Interviewer: The target is a helix-turn-helix transcriptional regulator from Bacillales, possibly one domain of the full protein.

Target sequence: MDKKTIKCIRRAYGYTRGELAELLGVDSSTVSRWETGVYKVTRPMQQRVKETLNLTEEDLEHVQLVIMQQDILAQRFSQKSVNRKGVN

Starting binder sequence: HQQDDDEEFDEEEIRIIRAFYNKLRPLRRAARRLRSVDAKRPLFRRILKIMRQLYKILRKIDRKKQQQQ

In silico complex, binder last:
Amino acid sequence: MDKKTIKCIRRAYGYTRGELAELLGVDSSTVSRWETGVYKVTRPMQQRVKETLNLTEEDLEHVQLVIMQQDILAQRFSQKSVNRKGVN
Amino acid sequence: HQQDDDEEFDEEEIRIIRAFYNKLRPLRRAARRLRSVDAKRPLFRRILKIMRQLYKILRKIDRKKQQQQ
Repeated sequence: MDKKTIKCIRRAYGYTRGELAELLGVDSSTVSRWETGVYKVTRPMQQRVKETLNLTEEDLEHVQLVIMQQDILAQRFSQKSVNRKGVN
Repeated sequence: HQQDDDEEFDEEEIRIIRAFYNKLRPLRRAARRLRSVDAKRPLFRRILKIMRQLYKILRKIDRKKQQQQ
């Protein structure tokens, strides 16, 4: 479970970063550090997130599809500002 | 004229994005008001489904534009 996955799950559940931290019993800055990539989400913590939020494998598959689609669109819209013919 | 309009979402895309945000907004607000994970869970699943539908539609539009160029 990486930074994009936990951010997508948190936002779709309607938790702030502080609310999720409280729910998981971690420091208030921990979720922010996960989402910026400063901290890795450890395997024990990944399991705690899954259990605390009742996440199924189906839920996680849906999250990954959303993230993949977001990434593809973000890449393409970023490319629209750079013309292939080049800028003068 | 000619610049910058093409670097953002066009009118069709804006209309679609707005329609989806109008659909998501009450669901996200309801999810934030609920207290328990169990109560939020049906809204969580519905929100994910809607987000996937939005991105799927936007991808189709973007692919069509690439075929026209």

Every structure and every outcome discussed here is computed; nothing has been measured in a laboratory. The first round makes two mutations in the binder's helix 3, Val37Ile and Phe44Leu. How does the pair fare?

Designer: It is predicted to bind much more weakly, so the starting design stays the template. There, Val37 packs against the target's Tyr13 and Leu53, while Phe44 reaches Ile9, Ala12, Tyr13, Leu55 and Asp59. The model finds no reliable placement for the double mutant, so there are no new contacts to compare. Leucine lacks phenylalanine's aromatic ring, which may matter in that pocket, but the round can't separate the two mutations.

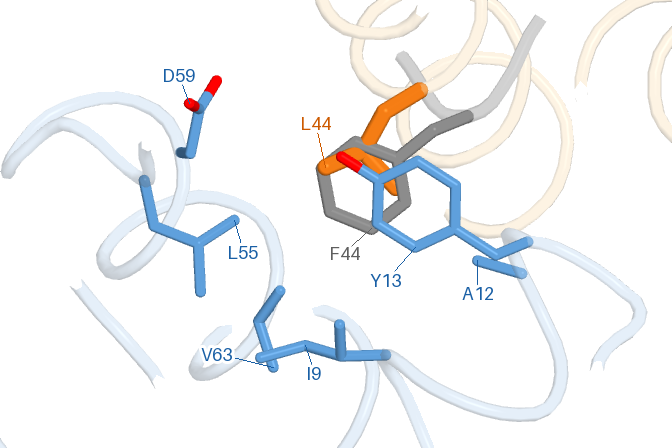
Phe44Leu, with the old side chain in gray, the new one in orange and target residues including Ile9, Ala12, Tyr13 and Leu55 in blue. Each close-up shows one of several predicted models, with close polar atoms joined by dashes; the text counts only contacts that most of the models share.

Interviewer: The next round pairs Ile50Ala with Lys65Ile, both in helix 3. What happens?

Designer: This version is predicted to bind more weakly, and the template is unchanged. Neither position has a steady contact with the target, before or after. The contacts therefore don't explain the loss. Ile50 may matter inside the binder itself, since alanine is much smaller, but that is only a guess.

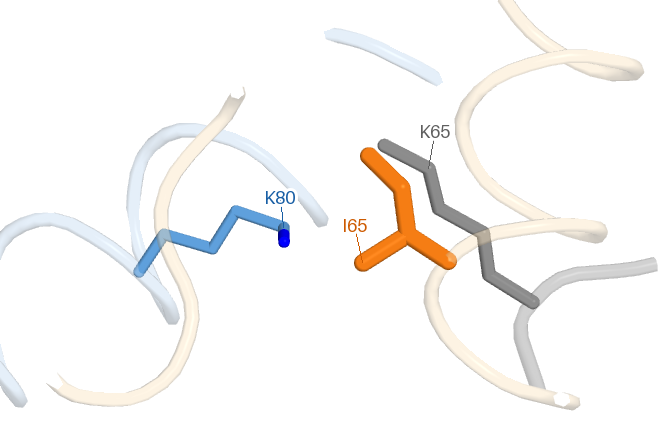
Lys65Ile, shown with the target's Lys80.

Interviewer: Now Lys56Glu and Asp62Gln, which both alter charge along helix 3. Where does that lead?

Designer: The pair is predicted to bind about as tightly as the template, which stays in place. Residue 56 only grazes the target's Gln69 either way. Asp62 packs on the target's Arg76 and forms a salt bridge with it; Gln62 keeps the packing but, being uncharged, loses the salt bridge. Elsewhere, the binder's Arg28 gains a hydrogen bond to the backbone of the target's Arg11, which may help offset that loss.

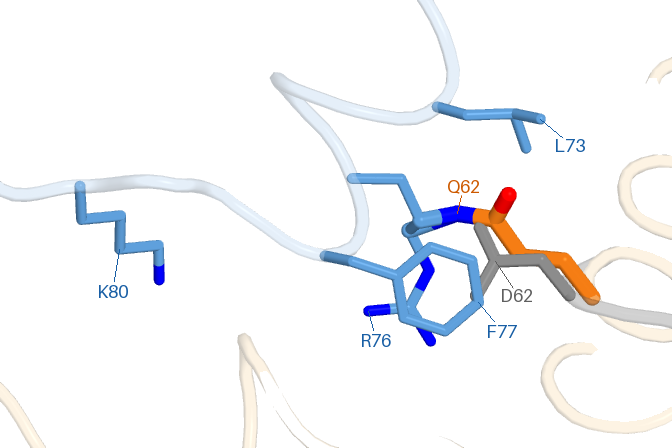
Asp62Gln beside the target's Leu73, Arg76, Phe77 and Lys80.

Interviewer: The following round returns to position 37 with Val37Ala, alongside Lys56Arg. What does the prediction say?

Designer: It is predicted to bind more weakly, so the template holds. Val37's packing on the target's Tyr13 and Leu53 disappears, and Ala37 offers only a backbone hydrogen bond to Tyr15. Arg56 has no steady contact. Nearby, Asp38 loses its hydrogen bond to the target's Asn54, and Arg41 its salt bridge with Asp59. A likely reason is that alanine is too small to fill valine's place, though Lys56Arg came along too.

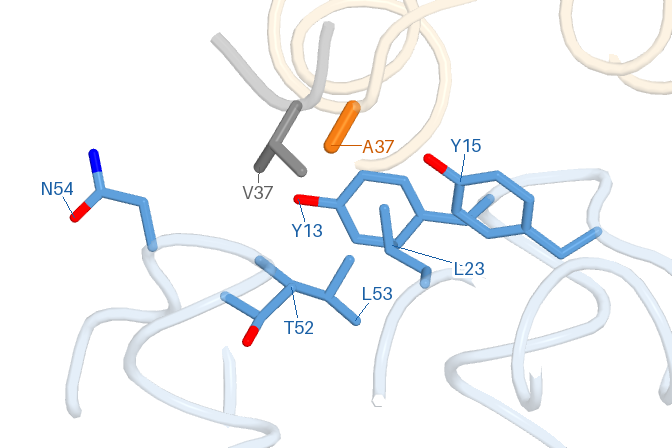
Val37Ala, with the target's Tyr13, Tyr15, Leu53 and Asn54 among the residues drawn.

Interviewer: Next come Phe44Gln and Ile47Trp, one helix turn apart in helix 3. Do they change the picture?

Designer: They are predicted to bind more weakly, and the template remains. Gln44 still packs on the target's Ala12 and Tyr13 but gives up Ile9, Leu55 and Asp59. Trp47 packs on Ala12, just as Ile47 does, so its extra size brings no new partner. The polar glutamine is probably a poor substitute for phenylalanine on this largely greasy surface.

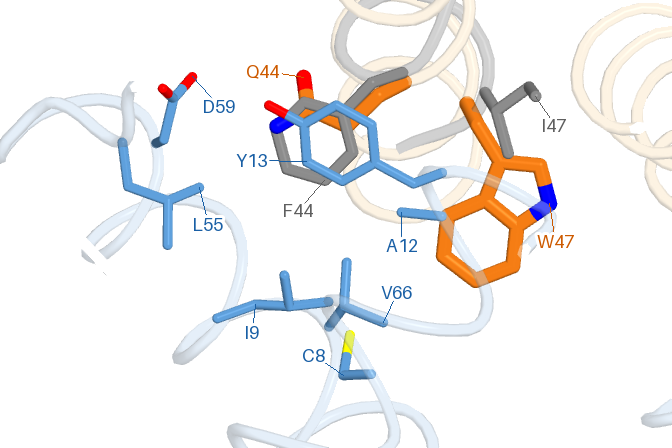
Phe44Gln and Ile47Trp, with the target's Ile9, Ala12, Tyr13, Leu55 and Asp59 among the residues drawn.

Interviewer: This round replaces two arginines farther along helix 3: Arg52His and Arg59Ile. What is the result?

Designer: The double mutant is predicted to bind more tightly and becomes the new template. His52 still packs on the target's Leu65, as Arg52 does. Residue 59 extends its reach from Ile72 alone to Gln69, Ile72 and Leu73. Arg28 also gains a hydrogen bond to the backbone of the target's Arg11, although Asp62 no longer packs on Arg76. Greasy isoleucine plausibly suits Ile72 and Leu73 better than charged arginine, but the round doesn't isolate its share.

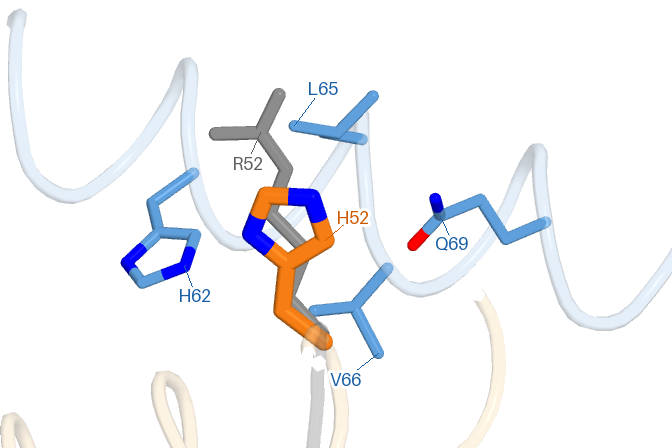
Arg52His, with the target's His62, Leu65, Val66 and Gln69.

Interviewer: With those two mutations carried forward, the next round tries Phe44Tyr and Ile59Ala. How do they do?

Designer: They are predicted to bind much more weakly, so the template stays. The model gives no dependable placement, leaving only the old contacts to reason from. Phe44 sits among the target's Ile9, Ala12, Tyr13, Leu55 and Asp59, and Ile59 covers Gln69, Ile72 and Leu73. Tyrosine adds a polar hydroxyl and alanine removes greasy bulk; either could hurt.

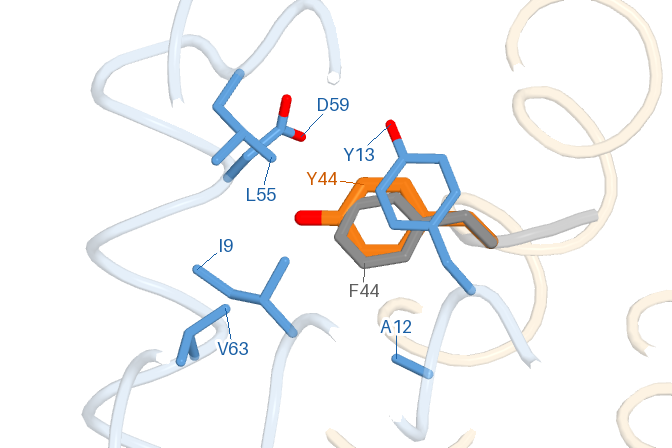
Phe44Tyr, with the target's Ile9, Ala12, Tyr13, Leu55, Asp59 and Val63.

Interviewer: Two more arginines in helix 3 change here: Arg41Lys and Arg45Gln. What follows?

Designer: The variant is predicted to bind about as tightly as the template, which is kept. Arg41 hydrogen-bonds to the target's Tyr13 and to the backbone of Asn54, packs on Asn54, and forms a salt bridge with Asp59. Lys41 keeps the backbone bond and the salt bridge. Gln45 swaps Arg45's salt bridge with Asp59 for a hydrogen bond. Retaining a positive charge at 41 may be enough to satisfy Asp59.

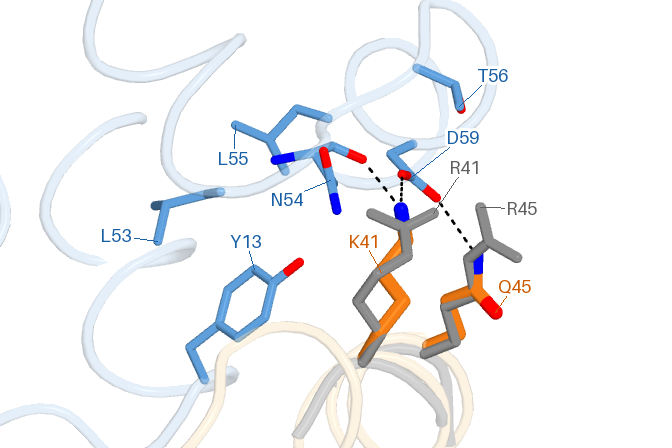
Arg41Lys and Arg45Gln, with the target's Tyr13, Asn54 and Asp59 among the residues drawn.

Interviewer: Lys40Leu and Leu48His come next, again in helix 3. What do they do?

Designer: The pair is predicted to bind much more weakly, and the template doesn't move. Lys40 packs on the target's Tyr13 and Tyr15 and hydrogen-bonds to the backbone of Gly14; Leu48 packs on His62 and Val63. No trustworthy placement emerges for the mutant. Leucine's side chain can't make that hydrogen bond, and histidine is more polar than leucine, so both mutations are suspects.

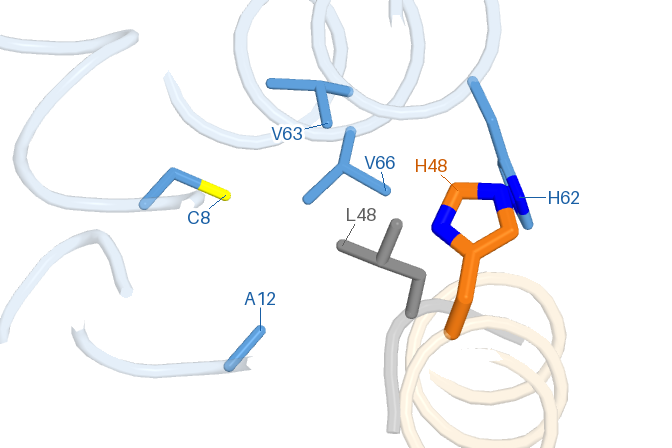
Leu48His, laid onto the earlier design's pose, with the target's Ala12, His62, Val63 and Val66 among the residues drawn.

Interviewer: Positions 41 and 45 return as Arg41Glu and Arg45Leu. What is the outcome?

Designer: It is predicted to bind much more weakly, so the template is retained. Glu41 keeps just a hydrogen bond to the target's Asn54, and Leu45 only brushes Asp59. Both salt bridges with Asp59 are gone, along with hydrogen bonds from Arg28 to the backbone of Arg11 and from Gln66 to Arg76. Putting a negative charge near Asp59 probably invites repulsion.

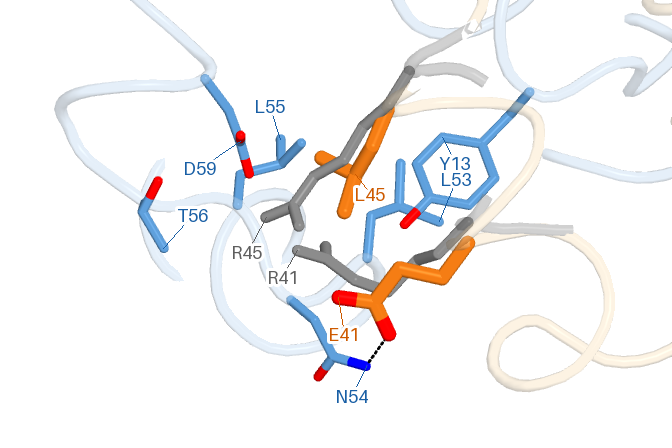
Arg41Glu and Arg45Leu, with the target's Tyr13, Asn54, Leu55 and Asp59 among the residues drawn.

Interviewer: Another option at 41, Arg41Asn, is paired with Asp6Glu in helix 1. How does it compare?

Designer: It is predicted to bind much more weakly, leaving the template as it is. Asp6 merely grazes the target's Ser81, whereas Arg41 engages Tyr13, Asn54 and Asp59. The mutant gets no firm placement. Asparagine is shorter and uncharged, so it can't replace the salt bridge with Asp59, though that may not be the whole story.

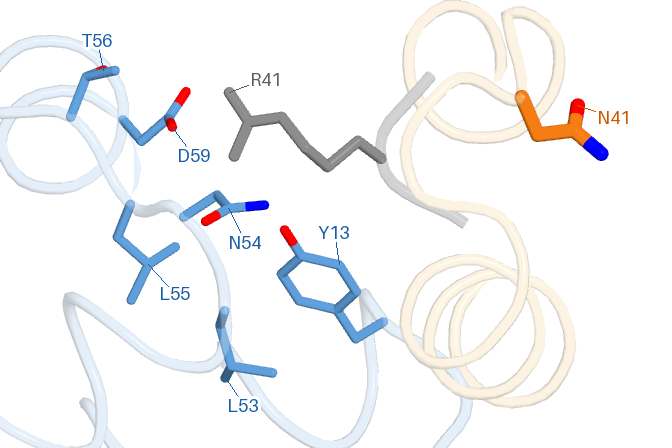
Arg41Asn, laid onto the earlier design's pose, with the target's Tyr13, Asn54 and Asp59 among the residues drawn.

Interviewer: The next round puts an aromatic at 37, Val37Tyr, and adds Gln66Asp near the end of helix 3. What happens?

Designer: Predicted binding is much weaker, and the template stands. Tyr37 packs on the target's Thr52 and Leu53 but loses Tyr13. Asp66 drops Gln66's hydrogen bond to Arg76. Lys40 loses both its packing on Tyr15 and its hydrogen bond to the backbone of Gly14, while Arg32 gains a salt bridge with Glu19. Tyrosine may simply be too bulky for valine's spot.

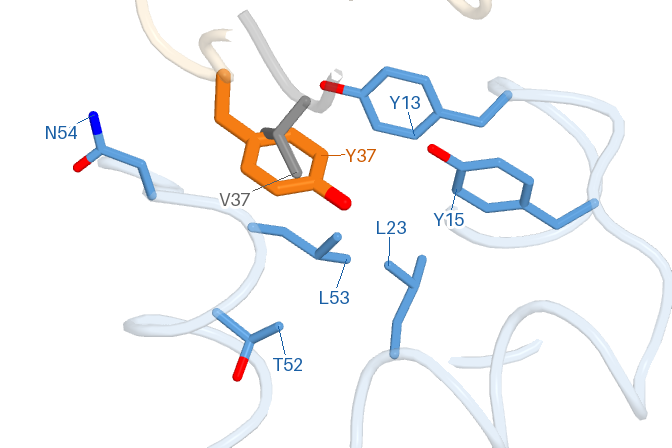
Val37Tyr, with the target's Tyr13, Tyr15, Thr52 and Leu53 among the residues drawn.

Interviewer: Now Asp5Ile in helix 1 and Arg41Leu in helix 3. Where do they land?

Designer: They are predicted to bind more tightly, and this design becomes the new template. Residue 5 has no steady contact before or after. Leu41 packs on the target's Tyr13 but gives up all of Arg41's hydrogen bonds and its salt bridge with Asp59. Asp62 regains packing on Arg76. The contacts don't really account for the gain, and the credit can't be divided between the mutations.

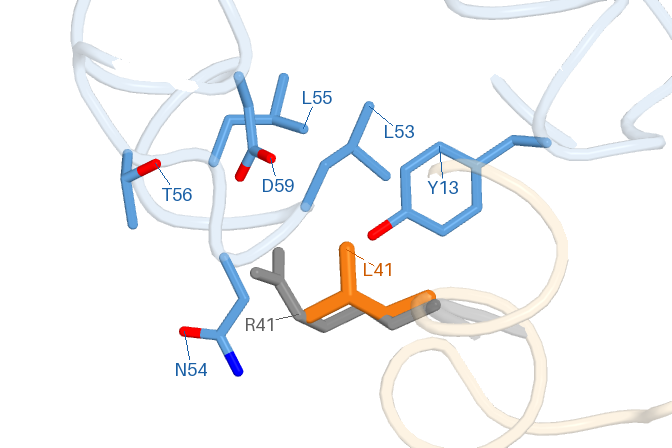
Arg41Leu, with the target's Tyr13, Leu53, Asn54 and Asp59 among the residues drawn.

Interviewer: From that template, the round makes Asp10Pro, in the loop before helix 1, and Ile47Val. What does it show?

Designer: The variant is predicted to bind much more weakly, so the template is kept. Position 10 has no steady contact either way, and Val47 still packs on the target's Ala12. The one recorded loss is Lys40's hydrogen bond to the backbone of Tyr13. That seems too little to explain so large a drop.

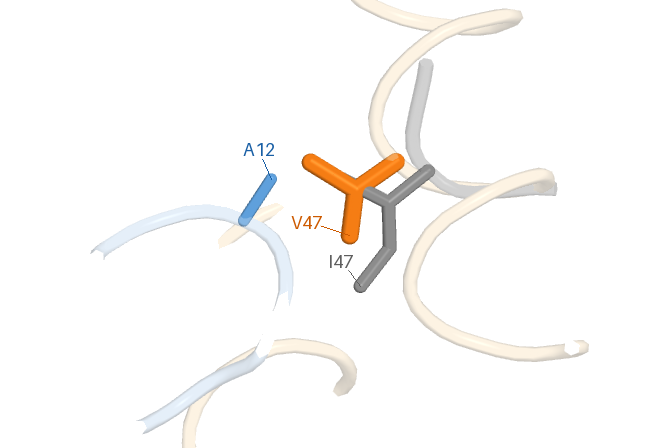
Ile47Val beside the target's Ala12.

Interviewer: Ala31Phe in helix 2 and Gln66Trp in helix 3 are next. Do they help or hurt?

Designer: They hurt: binding is predicted to be much weaker, and the template remains. Ala31 lightly touches the target's Ala12, Tyr13 and Gly14; Phe31 packs on the first two. Yet Arg32 loses its packing on Gly14, Val37 its packing on Tyr13, and Lys40 its hydrogen bond to the backbone of Gly14. Trp66 also loses Gln66's contacts with Arg76. The much larger phenylalanine may crowd its neighbours.

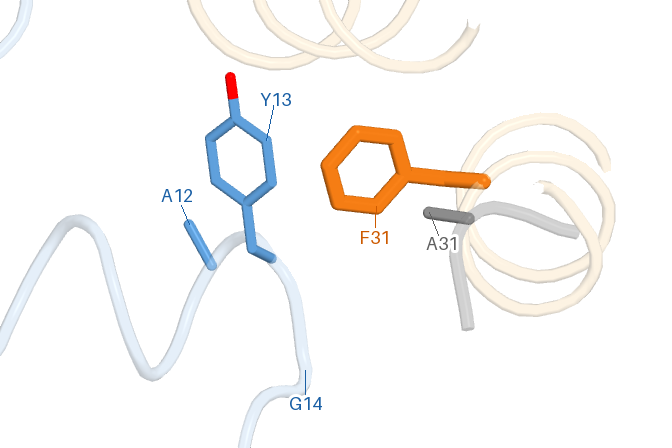
Ala31Phe, with the target's Ala12, Tyr13 and Gly14.

Interviewer: Ala31Phe appears again, this time with Lys40Ile. What is the prediction?

Designer: This pair, too, is predicted to bind much more weakly, and the template is unchanged. Lys40 packs on the target's Tyr13 and Tyr15 and hydrogen-bonds to the backbones of Tyr13 and Gly14. The mutant has no reliable placement. Isoleucine's side chain can't form those hydrogen bonds, while Phe31 again brings extra bulk.

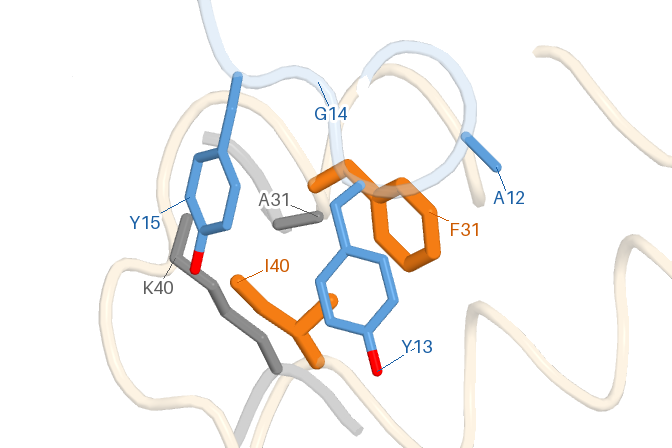
Ala31Phe and Lys40Ile, with the target's Ala12, Tyr13, Gly14 and Tyr15.

Interviewer: With all the rounds told, which design comes out on top?

Designer: The one carrying Asp5Ile, Arg41Leu, Arg52His and Arg59Ile. It is predicted to bind more tightly than the starting design.

Final binder sequence: HQQDIDEEFDEEEIRIIRAFYNKLRPLRRAARRLRSVDAKLPLFRRILKIMHQLYKILIKIDRKKQQQQ

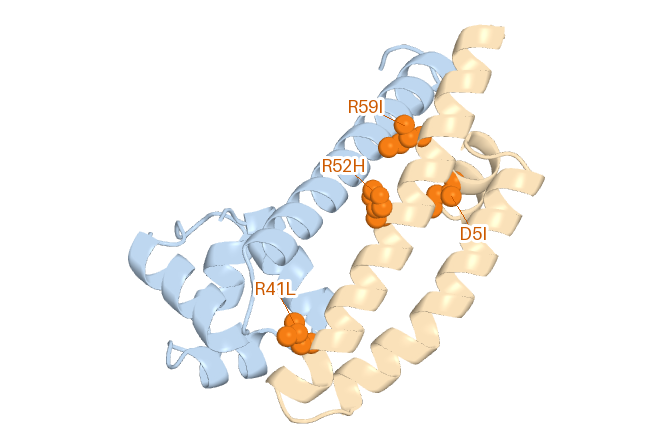
The whole final complex, with the target in pale blue, the binder in pale orange and the side chains that differ from the start as orange spheres.

Interviewer: So what does this target want from a binder?

Designer: The predictions favor a long helix 3 that carries most of the interface. Near its start, they favor valine at 37, against the target's Tyr13 and Leu53; isoleucine, alanine and tyrosine all appear in weaker designs. They favor phenylalanine at 44, where leucine, glutamine and tyrosine all coincide with losses. Lysine at 40 looks valuable for combining packing on tyrosines with hydrogen bonds to the backbone, and both greasy replacements come with large drops. Every one of those mutations had a partner, so the lessons are strong hints rather than proof.

Farther along, greasy side chains at 48 and 59 suit the surface around Val63, Ile72 and Leu73, while Asp62 and Gln66 can engage Arg76. Position 41 is subtler: lysine is tolerated and leucine sits in the best design, but glutamate and asparagine accompany large losses. The predictions also advise against added negative charge near Asp59 and against phenylalanine at 31, where a small alanine fits beside Ala12, Tyr13 and Gly14. And positions without target contacts still deserve care, because some mutations there coincide with losses that the contacts can't explain.